# Mutating a nanobody against bacterial hemerythrin

Target, bacterial hemerythrin: MPIKWTEDLATGVNEIDDQHKELFKMINELLDACNKGKGREMIDKVILFLSDYVIHHFGTEERLMTRYNYPQSQSHKSQHQYFLRGYSDLKKELEISEERLIAIIGTNQLLSDWLINHIGKVDKALGEFLKTKI

Starting nanobody, numbered sequentially along the chain: QVQLVESGGGLVQAGGSLRLSCVVSGSLFFLANYGWYRQAPGKQRELVAAIGLRGDTKYVDSVKGRFTISKDNAKKTVYLQMNSLKPEDTADYFCNLQNIFDPDDQVWGQGTQVTVSS

Predicted starting complex, target first:
Amino acid sequence: MPIKWTEDLATGVNEIDDQHKELFKMINELLDACNKGKGREMIDKVILFLSDYVIHHFGTEERLMTRYNYPQSQSHKSQHQYFLRGYSDLKKELEISEERLIAIIGTNQLLSDWLINHIGKVDKALGEFLKTKI
Amino acid sequence: QVQLVESGGGLVQAGGSLRLSCVVSGSLFFLANYGWYRQAPGKQRELVAAIGLRGDTKYVDSVKGRFTISKDNAKKTVYLQMNSLKPEDTADYFCNLQNIFDPDDQVWGQGTQVTVSS
């Protein structure tokens, strides 16, 4: 179930759009590692790299929201915080899951669905605002 | 598609016990937060108990010490053990699944009726 970035997801802010494309790529790399039967240590490293990049990306958006006084920043940041809490809990559950590979693939699908929806509803609104300021 | 099917409701005397079950079908049992809600006639649906992905639990004050939420990953089932039942516990009880990334993305069961007679 690879995800595909499409132009209708573009926010119009290059830094944000580039990071969204990189996130799609990393999500697909995790799926590919699972499908190719990579060892547990390699899959864990891919998960860690993806996790760090999500935090980096949220940091980018939040710094831009702060710099330009985005009116909906608290609501947007709250979605990031909720996601990070859920993602942290999920990673811990994956460590003890008896069907770990199935759980990782399911997690990757949940992440993909969340990302597409978050971009379309919240990140695009931020992009429209930022284009009036940058 | 995720489906939630509740069972175990019924008529019980005050002071009695019931165990509600919520069988989850489809994918994602391990990847969600679950709760039991209830709705008495003419009242709003209210949270009774919740259990997180990692097993942490929450209860509304009126049921603390009397109700216990739990889950069985192998059976893909969420339970509500209800002890020391009171007439005030009479309601339709609903199982709820909440997406761990989005609290507004929820799935509901059809409900099971609990009637506590005095």

The site was a helical surface where the target's Phe83, Gly86, Tyr87, Leu90, Leu110, Leu111 and Trp114 formed a largely hydrophobic patch, flanked by Tyr82 and the charged Asp89, Lys92 and Glu93. The nanobody set Phe101 of CDR3 into the patch, with CDR1 alongside and CDR2 at the charged edge. All structures and binding effects were computed, and none was tested experimentally.

Each mutant was compared with the template, the best design up to that point.

## Ile100→Trp and Pro103→Val

Predicted affinity decreased sharply. In CDR3, Ile100 had rested on the target's Gly86 and Leu90, and Pro103 on its Tyr82. The mutant had no reliable pose, perhaps because the indole was too bulky or the loop needed proline's rigidity.

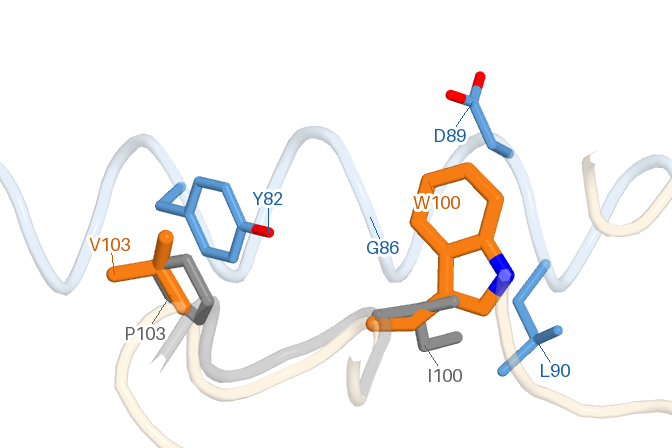
Ile100→Trp and Pro103→Val near Tyr82, Gly86 and Leu90, with old side chains gray, new ones orange and target residues blue. These views use one predicted model apiece and draw its polar contacts as dashes; the discussion ignores those that don't recur across predictions.

## Asn33→Leu and Leu53→Lys

This pair caused a large decrease in predicted affinity. Asn33 had only grazed the target's Tyr82, whereas Leu53 had covered its Leu90 and Glu93. No dependable pose emerged; a charge beside that leucine may have been costly.

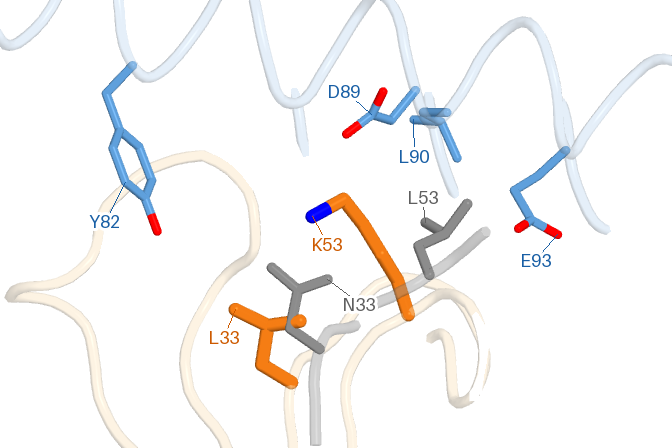
Asn33→Leu and Leu53→Lys with target Tyr82, Leu90 and Glu93.

## Leu31→Lys and Phe101→Leu

Predicted affinity was essentially unchanged, and the template stayed. Lys31 kept leucine's contacts with the target's Leu90, Gly106 and Leu110, presumably through its aliphatic stem. Leu101 traded target Leu111 for Leu90 and preserved the backbone hydrogen bond to Trp114, suggesting that a ring was dispensable.

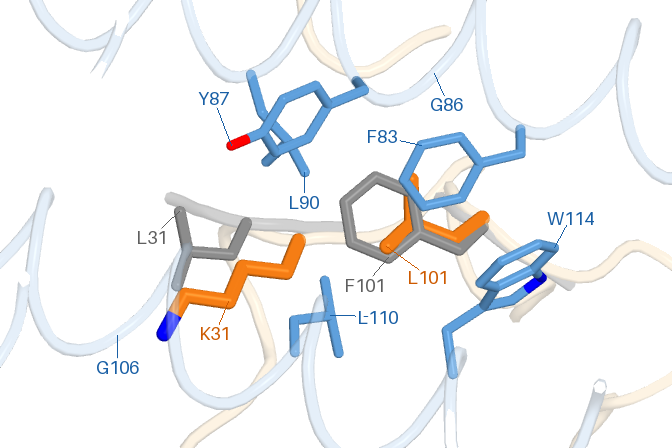
Leu31→Lys and Phe101→Leu with target Phe83, Leu90, Gly106, Leu110 and Trp114.

## Ala32→Tyr and Ile100→Pro

Predicted affinity increased, making this mutant the template. Tyr32 brushed the target's Leu110, where alanine had made no consistent contact. Pro100 met Leu110 in place of isoleucine's Gly86 and Leu90, while the nanobody's Leu28 left Leu110. Proline may have stiffened CDR3, though neither mutation was tested alone.

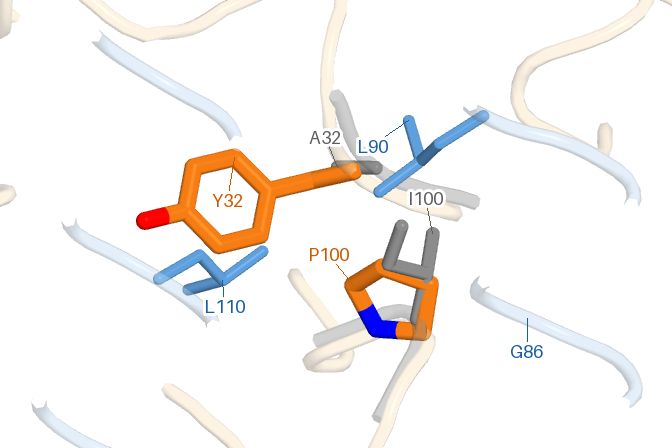
Ala32→Tyr and Ile100→Pro with target Gly86, Leu90 and Leu110.

## Tyr32→Gln and Arg54→Lys

Here predicted affinity decreased steeply. Gln32 touched the target's Leu110 as lightly as tyrosine had. Arg54 had lain across target Asp89, Lys92 and Glu93, but lysine packed only against Asp89, forming a salt bridge while approaching the like charge of Lys92. The nanobody's Leu53 also lost Glu93. The ion pair apparently could not offset the reduced coverage.

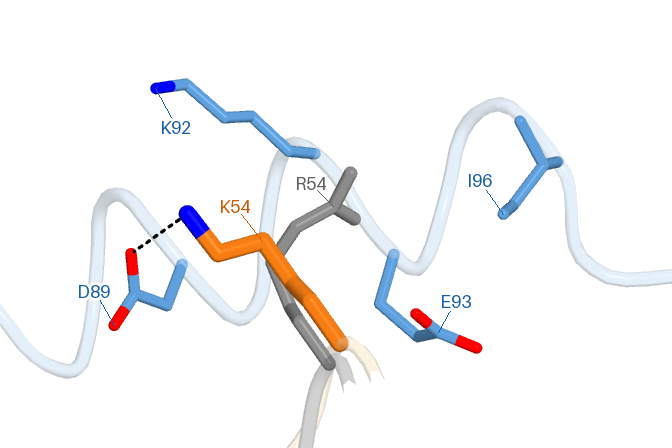
Arg54→Lys with target Asp89, Lys92 and Glu93.

## Tyr32→Phe and Phe101→Leu

Predicted affinity decreased. Phe32 sat more firmly on the target's Leu110 than tyrosine had, while Leu101 kept all of phenylalanine's partners except Leu111. These small differences did not clearly explain the result.

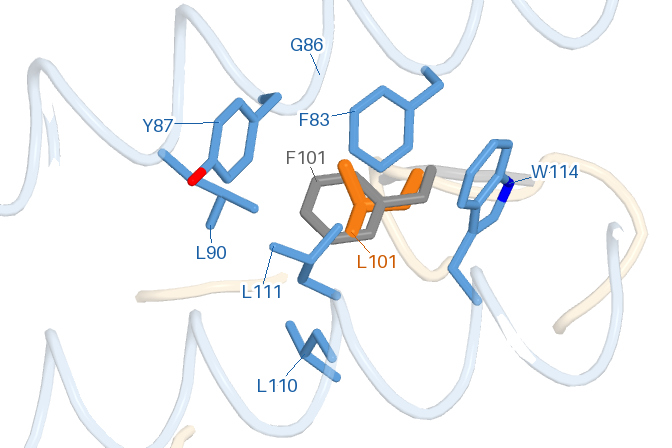
Phe101→Leu with target Phe83, Tyr87, Leu110, Leu111 and Trp114.

## Leu53→Thr and Phe101→His

A large decrease in predicted affinity followed, and the mutant could not be placed reliably. Leu53 had contacted the target's Asp89, Leu90 and Glu93, and Phe101 had filled the hydrophobic patch. Both replacements were smaller and more polar, probably weakening two nonpolar anchors at once.

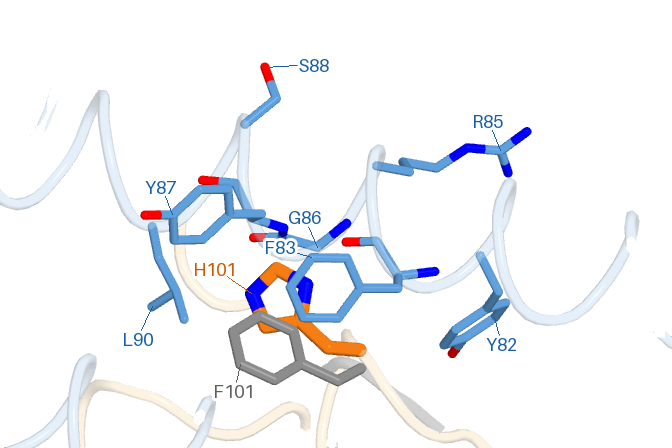
Phe101→His laid onto the template's pose, near target Phe83, Gly86, Tyr87 and Leu90.

## Leu28→Tyr and Asp102→Leu

The pair decreased predicted affinity. Tyr28 retained the target's Gly106 and added its Ile102. The nanobody's Leu102 packed against target Trp114, where aspartate had skimmed Tyr82, Trp114 and Asn117. The added packing left the decrease unexplained, though aspartate may have supported the CDR3 turn.

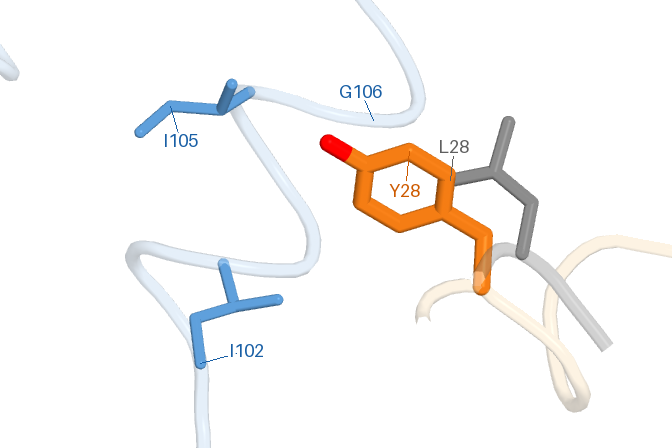
Leu28→Tyr with target Ile102, Ile105 and Gly106.

## Leu53→Glu and Gln98→Leu

Predicted affinity decreased greatly, with no trustworthy pose. Glu53 would have brought a negative charge between the target's Asp89 and Glu93, a likely repulsion. Leu98 also lacked the amide through which glutamine had hydrogen-bonded to target Tyr82.

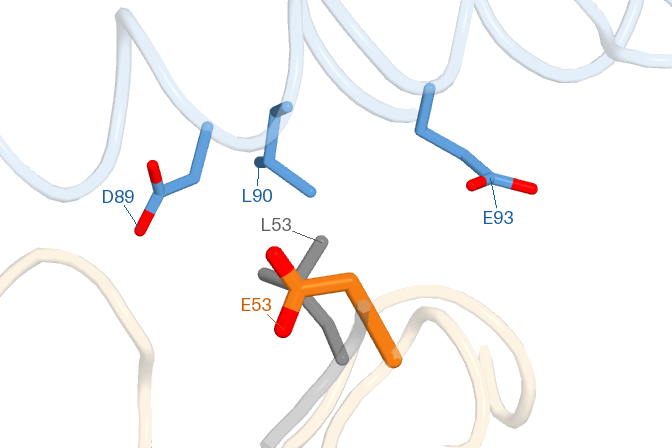
Leu53→Glu with target Asp89, Leu90 and Glu93.

## Leu28→Val and Phe101→Tyr

The decrease in predicted affinity was large. Position 28 shifted from the target's Gly106 to its Ile102, while Tyr101 retained every contact of phenylalanine. The contacts offered little explanation, but burying a hydroxyl in the hydrophobic patch could have carried a desolvation cost.

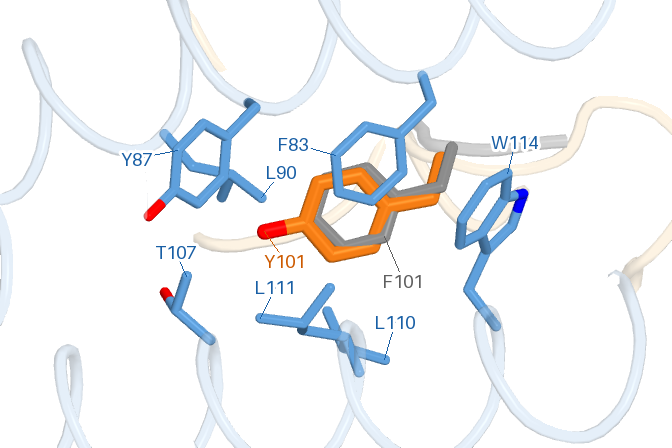
Phe101→Tyr with target Phe83, Tyr87, Thr107, Leu111 and Trp114.

## Leu53→Arg and Phe101→Tyr

Predicted affinity decreased drastically, and the pose became uncertain. Tyr101 had still docked in the preceding mutant, so Arg53 was the likelier cause of that uncertainty. Despite the acidic neighbors, covering the target's Leu90 seemed to call for a nonpolar side chain.

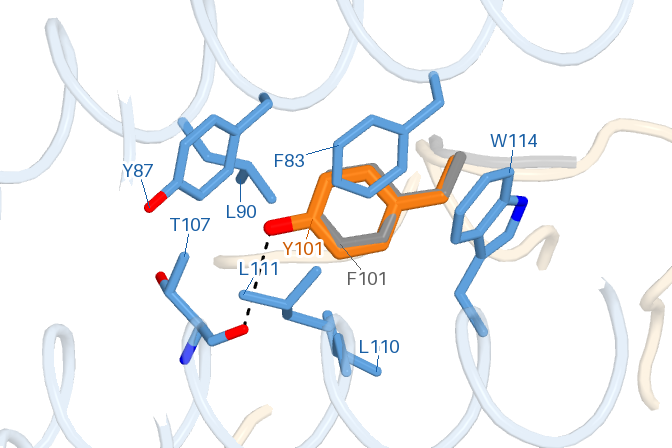
Phe101→Tyr with target Phe83, Leu90, Leu110 and Trp114.

## Gly52→Thr and Arg54→Leu

With these mutations predicted affinity increased, and both were carried forward. Thr52, like glycine, made no lasting target contact, but may have restrained CDR2. Leu54 covered the target's Asp89, Lys92 and Glu93 as arginine had, suggesting that packing on their side-chain carbons sufficed without a charge.

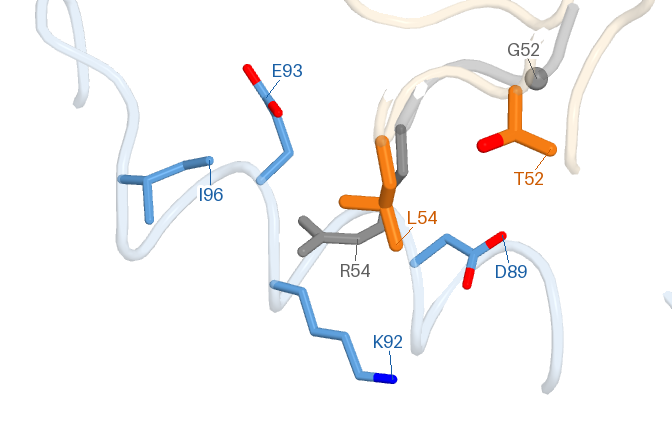
Gly52→Thr and Arg54→Leu with target Asp89, Lys92 and Glu93.

## Gln98→Arg and Phe101→Leu

Predicted affinity increased, giving a new template. Arg98 gave up glutamine's hydrogen bond to the target's Tyr82 and only grazed it. Leu101 kept all of phenylalanine's partners, including Leu111, and restored the backbone hydrogen bond to Trp114, absent in the preceding template. The nanobody's Pro100 and Asp102 gained target Leu110 and Trp114 respectively, while its Leu31 lost Leu110. CDR3 seemed better seated, although leucine's mixed results suggested a dependence on the surrounding residues.

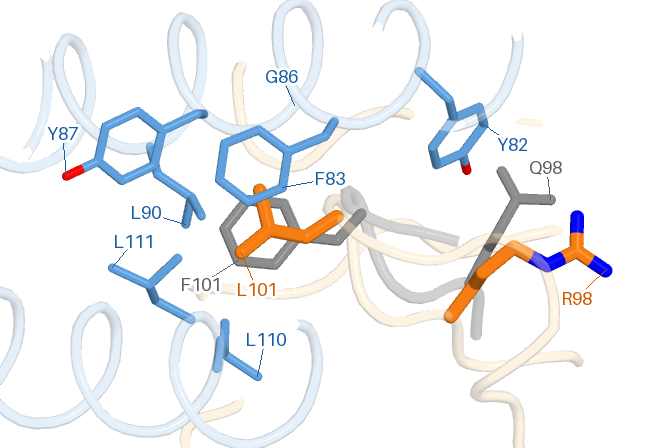
Gln98→Arg and Phe101→Leu with target Tyr82, Phe83, Leu110 and Leu111.

## Thr52→Ser and Leu54→Gly

Together these decreased predicted affinity substantially. Ser52 lost threonine's slight touch on the target's Asp89, and Gly54 left Asp89, Lys92 and Glu93 without leucine's cover. Small contact gains in CDR1 apparently did not compensate for that loss and a probably looser CDR2.

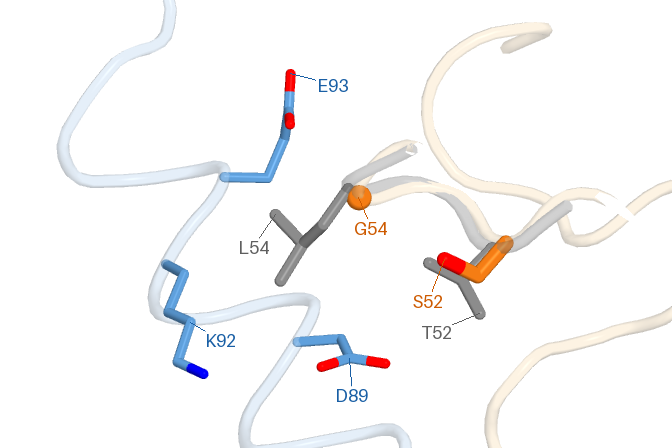
Thr52→Ser and Leu54→Gly with target Asp89, Lys92 and Glu93.

## Phe30→Ser and Asn99→Ser

An increase in predicted affinity resulted, and both serines joined the template. Phe30 had packed against the target's Glu93 and Ala103, whereas serine just reached Glu93. Ser99 kept a faint contact with target Tyr82 but lost Leu110. The nanobody's Pro100 gained target Gly86, its Leu28 moved from Ile102 to Gly106, and its Asp102 stopped packing on Trp114. Smaller side chains may have let the loops settle, but the contacts alone did not explain the gain.

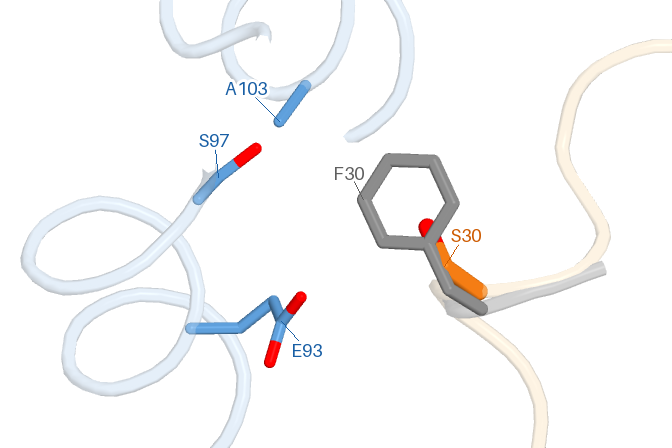
Phe30→Ser with target Glu93, Ser97 and Ala103.

## Ser99→Glu and Pro103→Ile

Predicted affinity decreased heavily, leaving no credible pose. Both original residues had faced the target's Tyr82. Glutamate added bulk and charge there, and, as with valine earlier, replacing Pro103 may have disturbed the shape of CDR3.

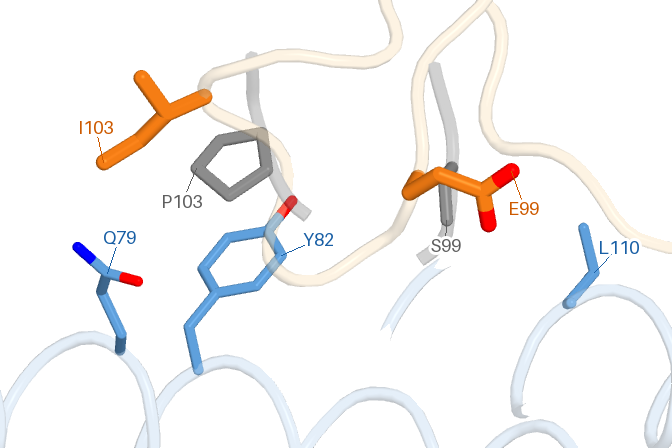
Ser99→Glu and Pro103→Ile laid onto the template's pose, near target Gln79, Tyr82 and Leu110.

## Tyr32→Leu and Leu54→Arg

Predicted affinity held about level, so the template was retained. Leu32 packed on the target's Leu110 as tyrosine had. Arg54 still covered target Asp89 and Lys92 and formed a salt bridge with Glu93, while the nanobody's Asp102 formed another with target Lys121. These ion pairs brought no net modeled gain, perhaps because they were exposed to water.

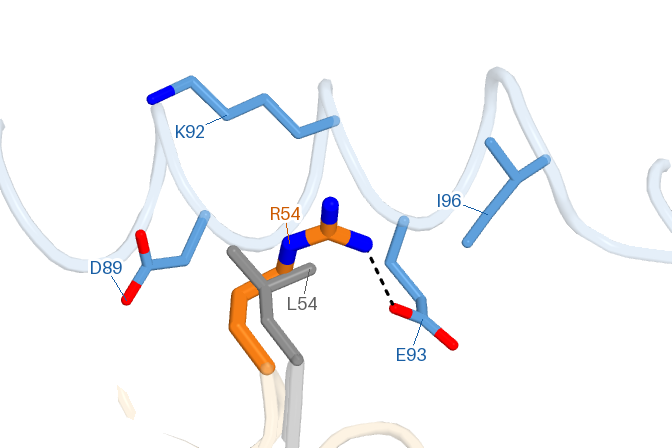
Leu54→Arg with target Asp89, Lys92 and Glu93.

## The final design

The best design carried Phe30→Ser, Ala32→Tyr, Gly52→Thr, Arg54→Leu, Gln98→Arg, Asn99→Ser, Ile100→Pro and Phe101→Leu. Its predicted affinity had increased greatly over the start, and its interface was modeled with confidence.

Final nanobody: QVQLVESGGGLVQAGGSLRLSCVVSGSLFSLYNYGWYRQAPGKQRELVAAITLLGDTKYVDSVKGRFTISKDNAKKTVYLQMNSLKPEDTADYFCNLRSPLDPDDQVWGQGTQVTVSS

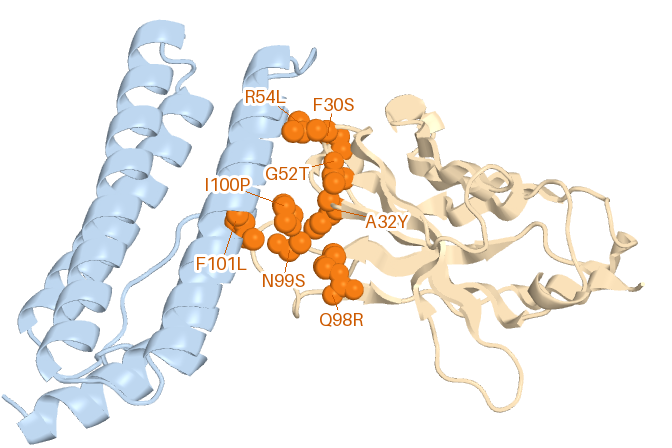
The final complex, with the target pale blue, the nanobody pale orange and side chains differing from the start as orange spheres.

## What this target wants from a binder

Because mutations came in pairs, individual preferences remained inferences. The predictions favored a nonpolar center, with Leu or Phe at nanobody position 101 against the target's Phe83, Gly86, Tyr87, Leu90, Leu110 and Trp114. Around it, they favored Pro100 over target Gly86, Leu90 and Leu110, Tyr or Leu at 32 against Leu110, and Pro103 against Tyr82. The nanobody's Leu28 and Leu31 covered the region around target Gly106, and serine appeared to suffice at 30 and 99.

At the charged edge, the models favored Leu53 over the target's Leu90, and Leu or Arg at 54 spanning Asp89, Lys92 and Glu93. They argued against polar or charged residues at 53, His or Tyr at 101, Gly or Lys at 54, and replacing Pro103. Close nonpolar fit appeared to count for more than added salt bridges.